Tuning a nanobody against a hydrogenase subunit D domain

The target is an F420-non-reducing hydrogenase iron-sulfur subunit D domain-containing protein from Spirochaetota, possibly a single domain of it.

Target sequence: MEESLLIIYCSEGGRKALQKMSSEGFRLPSGVCTFELPCTGRINDVMLMETLQNGVRGIFVAGCREENCKYLDGNKRALRRIKRIKKLLSDAGIEGKHIEMQTFGPDEGKRLYSAINDFAGKVGVS

Starting nanobody: QVQLQESGGGLVQAGGSLRLSCAASGSDFSRSLMGWYRQAPGKQREFVAISFILLRREAGSVKGRFTISRDNAKNTVYLQMNSLEPEDTAVYYCNVLAGNSEYWGQGTQVTVSA

The predicted pose of the binder on its target:
């Protein structure tokens, strides 16, 4: 079984937190892919379901903190869609697929690293 | 402009069958999540079934009795309902998730008599 984790991050706070994480010597595990969007509000239900259907076991969304968000309401829209898909997965009895979202400021490299590792543990990838 | 048209509801005796249809117009929904929900009087709306590309899933409470299917050429999703029970009595709603938008039909009544 191919196991993979996808990190979706916004091009502002999320990208900067990822860069901060890397500059502090923290490295993503192998088998983790990243995908940048201008705003997490660009995430939609079809994208999430297609990604999970194609073998990805976990999607972690790193959004910008509200006070640093370039696009109003983007994080709220993303959270609503994630909640809807999580409920759909549960109602439909689809197991072994995980989605989480957290927001990050540009200096939160350590917190991002910790959150990614915690999520990877839940998904069952190292 | 997107419109959803449900049909196929009605009154049926327990053990009977109905086939619901939901025709979508105003866009191509071949890559959309299309599904069915139901709401009985005094209860919250609940999931019944979903179709997405090759994925087909029915709620555990109706699994084996209800089958979702899809005809992309007609932009239509179907719900075949067999071995109907009085507890299946509800208004059935078509639901479409298409990119950034969610659409709901107006609902079709299904009534199952003992």
């Amino acid at each position: 079984m191919e196991e993979s984790l996808l990190i979706i991050y916004c091009s502002e706070g999320g990208r900067k937190a990822l860069q901060k994480m890397s500059s502090e010597g923290f490295r993503l595990p192998s088998g983790v892919c990243t995908f940048e969007l201008p705003c997490t509000g660009r995430i939609n239900d079809v994208m999430l379901m297609e990604t999970l259907q194609n073998g990805v076991r976990g999607i972690f969304v790193a959004g910008c903190r509200e006070e640093n968000c370039k696009y109003l309401d983007g994080n709220k829209r993303a959270l609503r869609r994630i909640k809807r898909i999580k409920k759909l997965l549960s109602d439909a009895g689809i197991e072994g697929k995980h989605i989480e979202m957290q927001t990050f400021g540009p200096d939160e490299g350590k917190r991002l690293y910790s959150a990614i590792n915690d999520f990877a543990g839940k998904v069952g990838v190292s | 402009q997107v419109q959803l048209q449900e049909s196929g509801g009605g009154l049926v005796q327990a053990g009977g069958s109905l086939r619901l249809s939901c025709a979508a117009s105003g866009s191509d929904f071949s890559r959309s999540l299309m599904g069915w929900y139901r709401q009985a009087p005094g209860k919250q709306r609940e999931f019944v079934a979903i179709s997405f590309i090759l994925l087909r899933r029915e709620a555990g409470s109706v699994k084996g009795r209800f089958t979702i299917s899809r005809d992309n050429a007609k932009n239509t999703v179907y719900l075949q309902m067999n071995s109907l029970e009085p507890e299946d009595t509800a208004v059935y709603y078509c639901n479409v998730l298409a990119g950034n938008s969610e659409y709901w039909g107006q609902g079709t009544q299904v009534t199952v008599s003992a």

The site is mostly helical. The target offers hydrophobic surface at Val46, Met49, Leu88, Ala92 and Ile94, alongside acidic Asp45, Glu50 and Asp91 and basic Arg81 and Arg84. The nanobody meets it with its three binding loops (CDRs) and framework Phe47. Numbering is sequential along each chain and follows no antibody scheme.

All structures and effects here come from a model's assessment of the interface, not from measurement. Each mutant is built on the best design so far, called the reference, and compared with it.

1. What does I53K do in CDR2, where Ile53 only grazes the target's Glu50? It is predicted to improve binding and becomes the reference. Lys53 rests against Glu50 and forms a salt bridge, probably giving that carboxylate the polar partner isoleucine cannot provide.

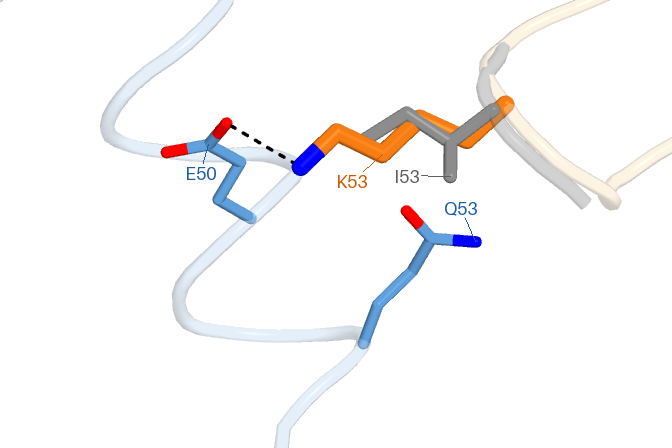
I53K is shown with the old side chain in gray, the new one in orange, and target Glu50 and Gln53 in blue. Here and below, any dashes link polar atoms that lie close in one sampled model; the discussion ignores those that don't recur across predictions.

2. How does L33R fare in CDR1, where Leu33 lies against the target's Val46 and Met49? Predicted affinity is far lower. The model finds no reliable placement for the nanobody, so there are no new contacts to read. A long, charged side chain plausibly fits poorly on this hydrophobic patch.

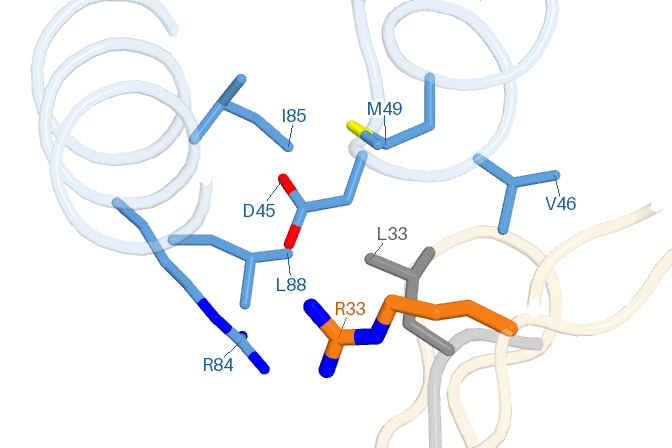
L33R is shown with target Asp45, Val46, Met49, Arg84, Ile85 and Leu88.

3. What about S32N/I50L, given that CDR1's Ser32 brushes target Val46 and CDR2's Ile50 sits on target Leu88? The pair is expected to hurt. Both new residues keep those contacts, but the binder's Leu33 trades Val46 for Leu88, and its Glu102 stops packing against target Arg84. The fit may have shifted, though neither substitution can be singled out.

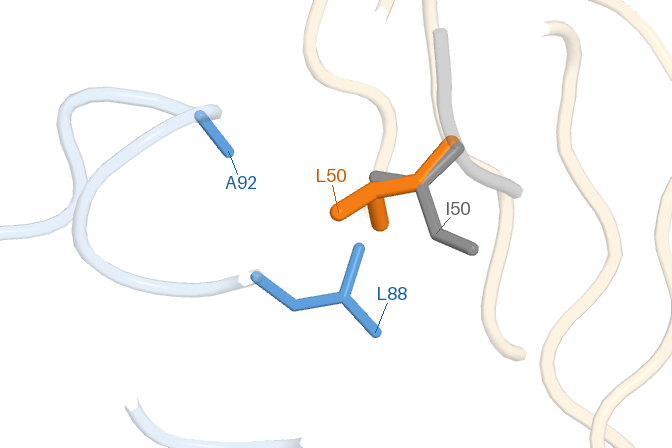
I50L is shown beside target Leu88 and Ala92.

4. What follows from K53I/E102M, when Lys53 forms a salt bridge with target Glu50 and CDR3's Glu102 forms one with target Arg84? The modelled interaction gets much weaker, and no dependable binding geometry emerges. Removing both charge pairs at once is a likely cause, but their shares are unknown.

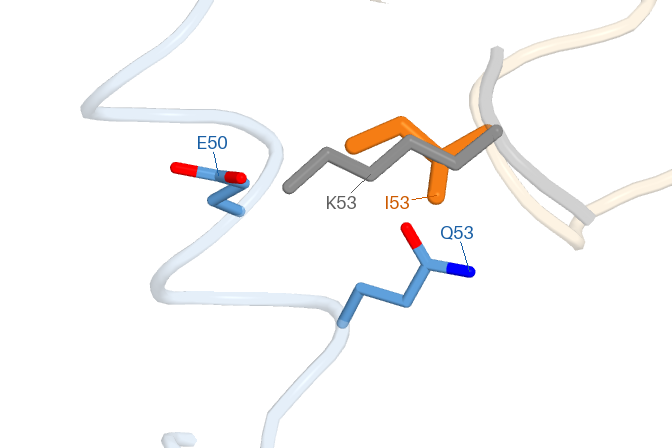
K53I is shown with target Glu50 and Gln53.

5. Does K53H, replacing the lysine paired with target Glu50, make a difference? It is predicted to be harmless but no gain, so Lys53 stays. His53 makes a hydrogen bond to Glu50, suggesting that a polar partner can serve here without a full salt bridge.

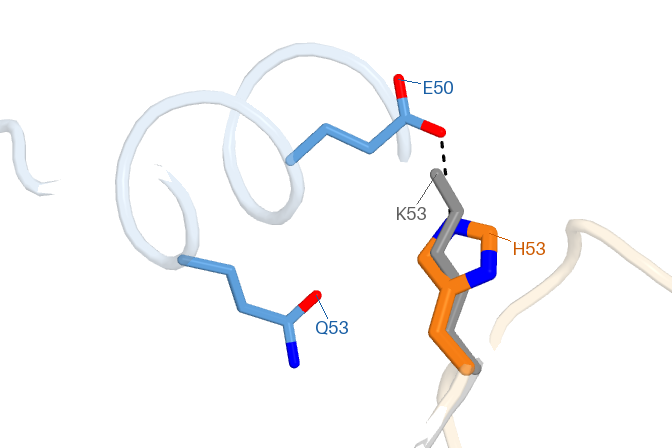
K53H appears beside target Glu50 and Gln53.

6. What happens with L33I, which reshapes the leucine resting on target Val46 and Met49? Predicted affinity is higher, and this mutant becomes the reference. Ile33 keeps both contacts and also reaches target Asp45. Elsewhere, binder Leu55 gains contact with target Ile94, while binder Asn100 loses a hydrogen bond to target Arg81. Branching closer to the backbone may fit this patch better while keeping it hydrophobic.

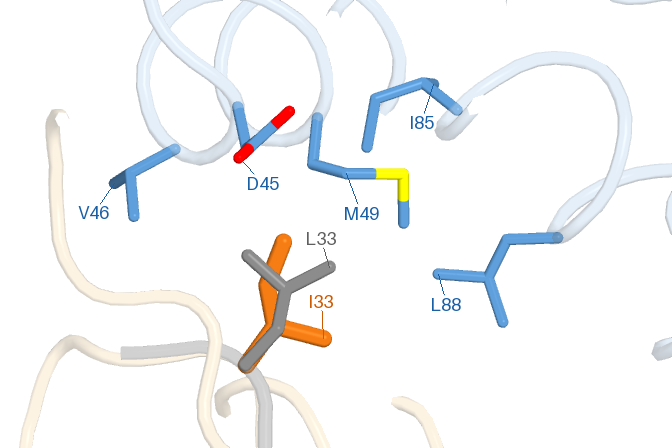
L33I is shown with target Asp45, Val46, Met49, Ile85 and Leu88.

7. How does CDR2 take I50V/F52M, where Ile50 touches target Leu88 and Phe52 spans target Val46, Met49, Glu50 and Gln53? The pair is predicted to impair binding. Val50 still meets Leu88, but Met52 covers only Met49 and Gln53. Binder Lys53 also loses its salt bridge, and binder Arg57 leaves target Ile94. Reduced coverage is a plausible cause, with either substitution contributing.

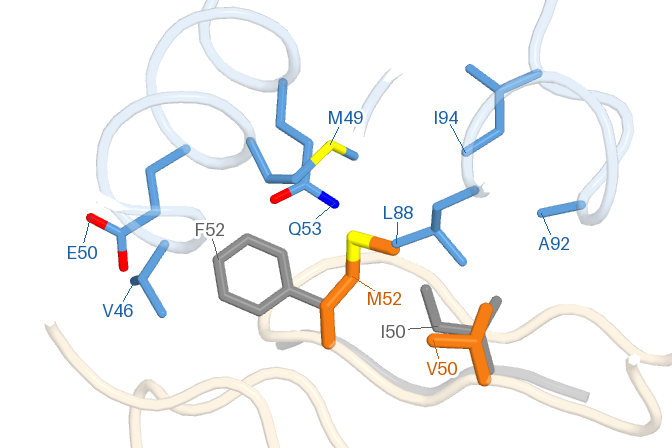
I50V/F52M is shown with target residues including Val46, Met49, Glu50, Gln53 and Leu88.

8. What does E102Y do to the glutamate that lies along target Arg84 and pairs with its charge? The modelled interaction gets weaker. Tyr102 still touches Arg84 but makes no salt bridge, and binder Asn100 swaps its backbone hydrogen bond to target Arg81 for a different one. The bulky ring may be a poor fit here, quite apart from the missing charge.

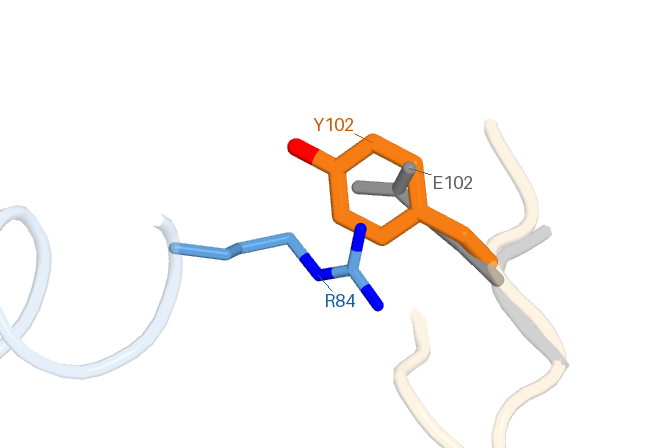
E102Y is shown next to target Arg84.

9. Does S32Y matter, at a serine that only skims target Val46? Predicted affinity is about the same, and the reference stands. Tyr32 has no lasting target contact, although binder Gly99 gains a backbone-to-backbone hydrogen bond with target Asp45. Position 32 appears peripheral.

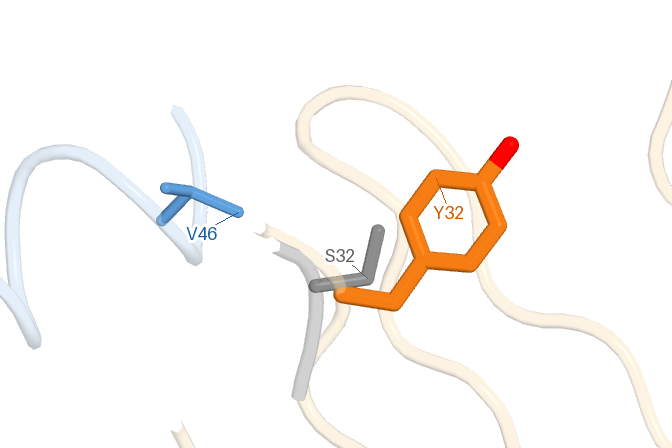
S32Y is shown with target Val46.

10. And E102Q, which puts an amide in place of the acid bridging to target Arg84? It is predicted to be harmless, with no advantage, so Glu102 remains. Gln102 lies against Arg84 without the salt bridge. Set beside the tyrosine result, this suggests that size and shape matter more here than charge.

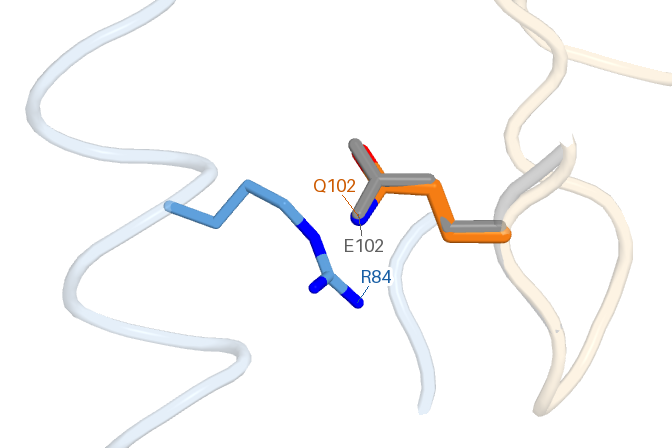
E102Q is shown next to target Arg84.

11. What comes of F52Q/N100H, where Phe52 covers target Val46, Met49, Glu50 and Gln53, and CDR3's Asn100 meets target Arg81 through packing and a backbone hydrogen bond? The pair is predicted to be harmful. Gln52 makes hydrogen bonds to Gln53 and the Val46 backbone. His100 keeps the Arg81 contacts and adds target Arg42 and Asn44, while binder Lys53 settles against Glu50. These gains may not repay the lost aromatic packing, though the substitutions are not tested separately.

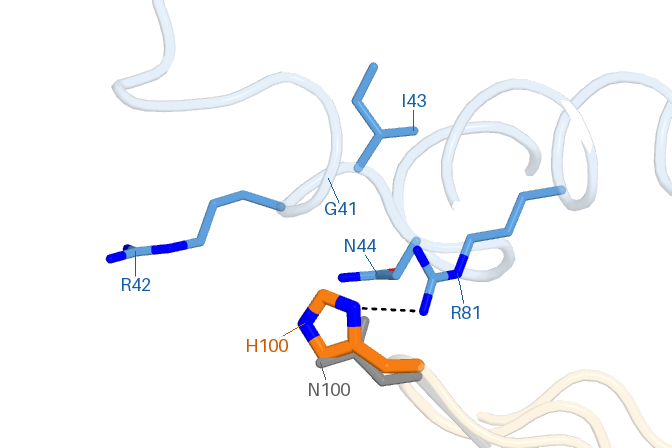
N100H is shown with target residues including Arg42, Asn44 and Arg81.

12. How does R31V/R57I fare, when CDR1's Arg31 lightly touches target Val46 and Glu50 in the reference and CDR2's Arg57 lies on target Ala92 and Ile94? It is expected to hurt badly. Val31 grazes only Val46, Ile57 keeps both partners, and binder Leu55 loses Ile94. These modest changes do not explain so large a drop, though removing positive charges near an acidic surface could contribute.

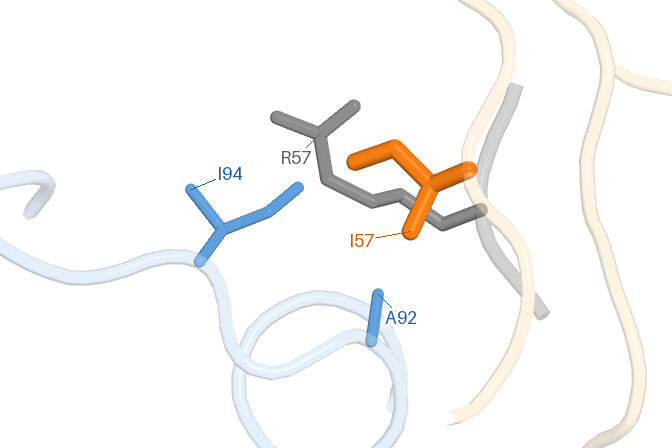
R57I is shown beside target Ala92 and Ile94.

13. What is the effect of L55P, at a CDR2 leucine touching target Gln53 and Ile94? Predicted affinity is lower. Pro55 makes no consistent target contact, and neighbouring Leu54 takes over at Gln53. Proline probably lacks the reach for Ile94 and may also constrain the loop.

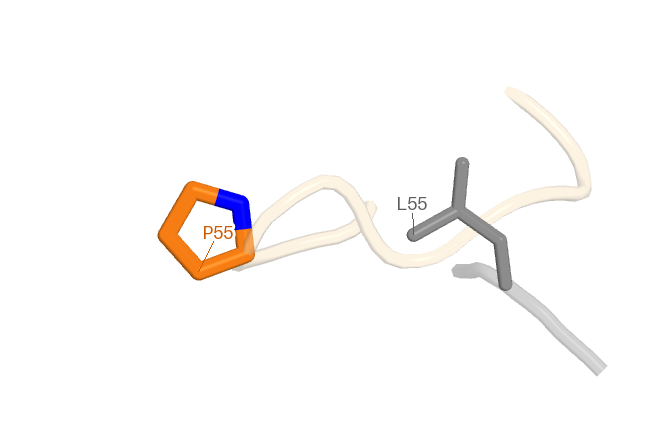
L55P is shown with the old binder laid onto the new pose and no target residue close enough to draw.

14. What does N100W change, at the asparagine with packing and a backbone hydrogen bond to target Arg81? The modelled interaction is essentially unchanged, so Asn100 stays. Trp100 lies against target Asn44 and Arg81 without that bond, while binder Gly99 gains a backbone-to-backbone hydrogen bond with target Asp45. The gains and losses may cancel.

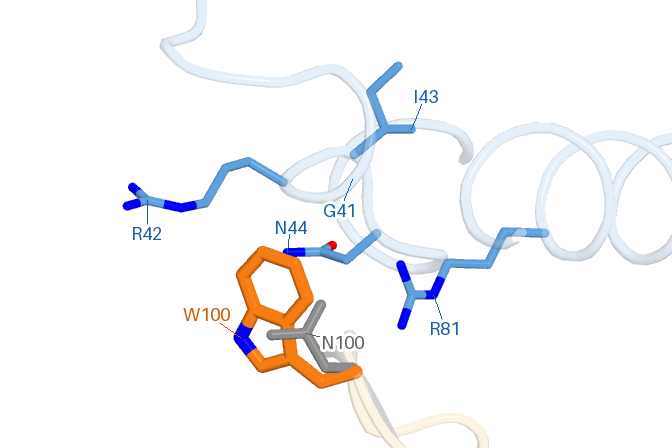
N100W appears with target residues including Arg42, Asn44 and Arg81.

15. How about L97I in CDR3, where Leu97 rests on target Asp45 and Arg84? It is predicted to impair binding. Ile97 keeps both partners, but binder Asn100 loses its backbone hydrogen bond to target Arg81. Moving the branch point may nudge the loop out of position.

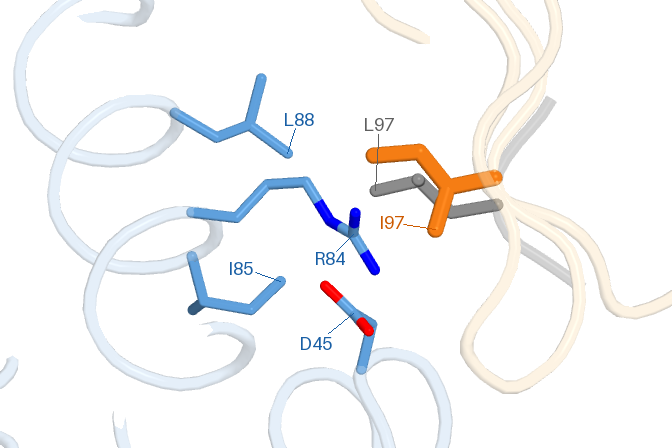
L97I is shown with target Asp45, Arg84, Ile85 and Leu88.

16. What happens with G99S/S101G in CDR3, where Gly99 skims target Asn44, Asp45 and Val46, and Ser101 has no regular target contact? The pair is predicted to be helpful and joins the reference. Ser99 brushes Asn44 and Val46, Gly101 still has no steady partner, and binder Asn100 loses its backbone hydrogen bond to target Arg81. The contacts do not explain the gain. Relocating a flexible glycine might favor a useful loop shape.

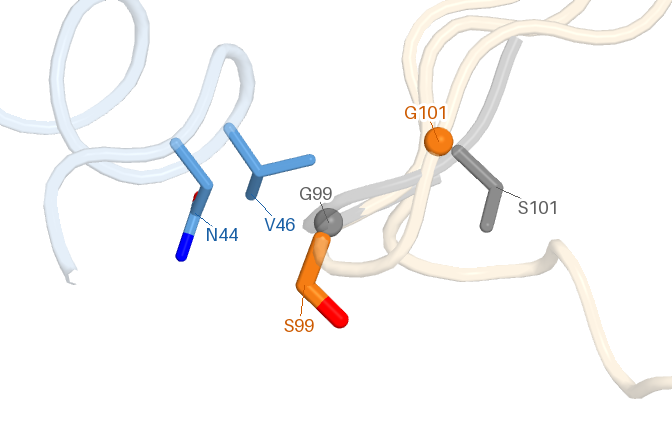
G99S/S101G is shown with target Asn44 and Val46.

17. What does S32T/L97R do, with Ser32 grazing target Val46 and Leu97 lying on target Asp45 and Arg84? The modelled interaction gets weaker. Thr32 has no stable contact. Arg97 forms a salt bridge with Asp45 but brings its positive charge close to Arg84. Binder Glu102 stops packing against Arg84, while binder Lys53 gains packing with target Glu50. Repulsion may outweigh the new bridge, although Thr32 could also play a part.

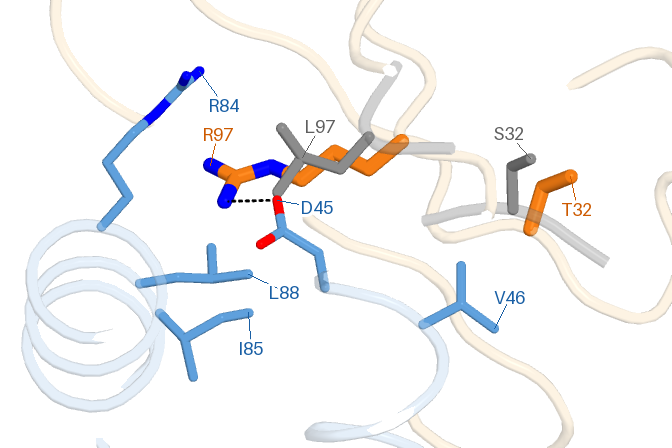
S32T/L97R is shown with target residues including Asp45, Val46 and Arg84.

The best design carries L33I/I53K/G99S/S101G. Its predicted binding is far better than that of the starting nanobody, and its interface is modelled with confidence.

Final nanobody: QVQLQESGGGLVQAGGSLRLSCAASGSDFSRSIMGWYRQAPGKQREFVAISFKLLRREAGSVKGRFTISRDNAKNTVYLQMNSLEPEDTAVYYCNVLASNGEYWGQGTQVTVSA

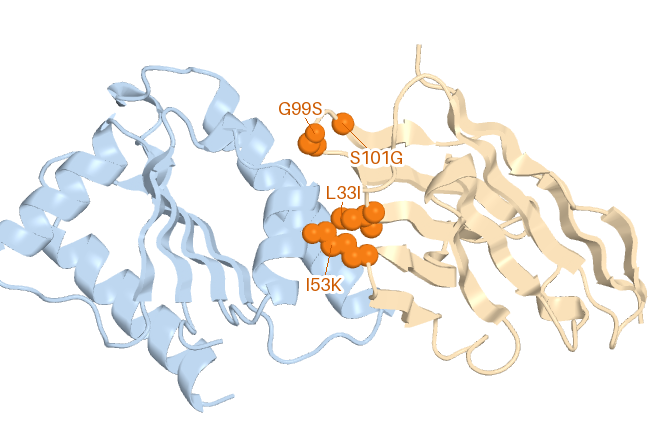
The final complex is shown with the target in pale blue, the binder in pale orange, and side chains that differ from the start as orange spheres.

The predictions favor a hydrophobic centre on the binder: Ile33 against target Asp45 and Met49, aromatic Phe52 across Val46, Met49, Glu50 and Gln53, and Phe47 and Ile50 on Leu88. Binder Leu55 and Arg57 extend that surface to target Ile94, and Leu97 lies against target Asp45 and Arg84.

Around this centre they favor polar partners. Target Glu50 pairs with binder Arg31 and with lysine or histidine at position 53, while target Arg84 accepts glutamate or glutamine at position 102. Binder positions 32 and 100 tolerate large rings, and Ser99 with Gly101 is favored as a pair.

In the binder, the predictions argue against arginine at 33, proline at 55, isoleucine at 97 and tyrosine at 102. On the less direct evidence of paired substitutions, they also discourage replacing Ile50 or Phe52, putting a positive charge beside target Arg84, and making Arg31 and Arg57, or Lys53 and Glu102, hydrophobic together.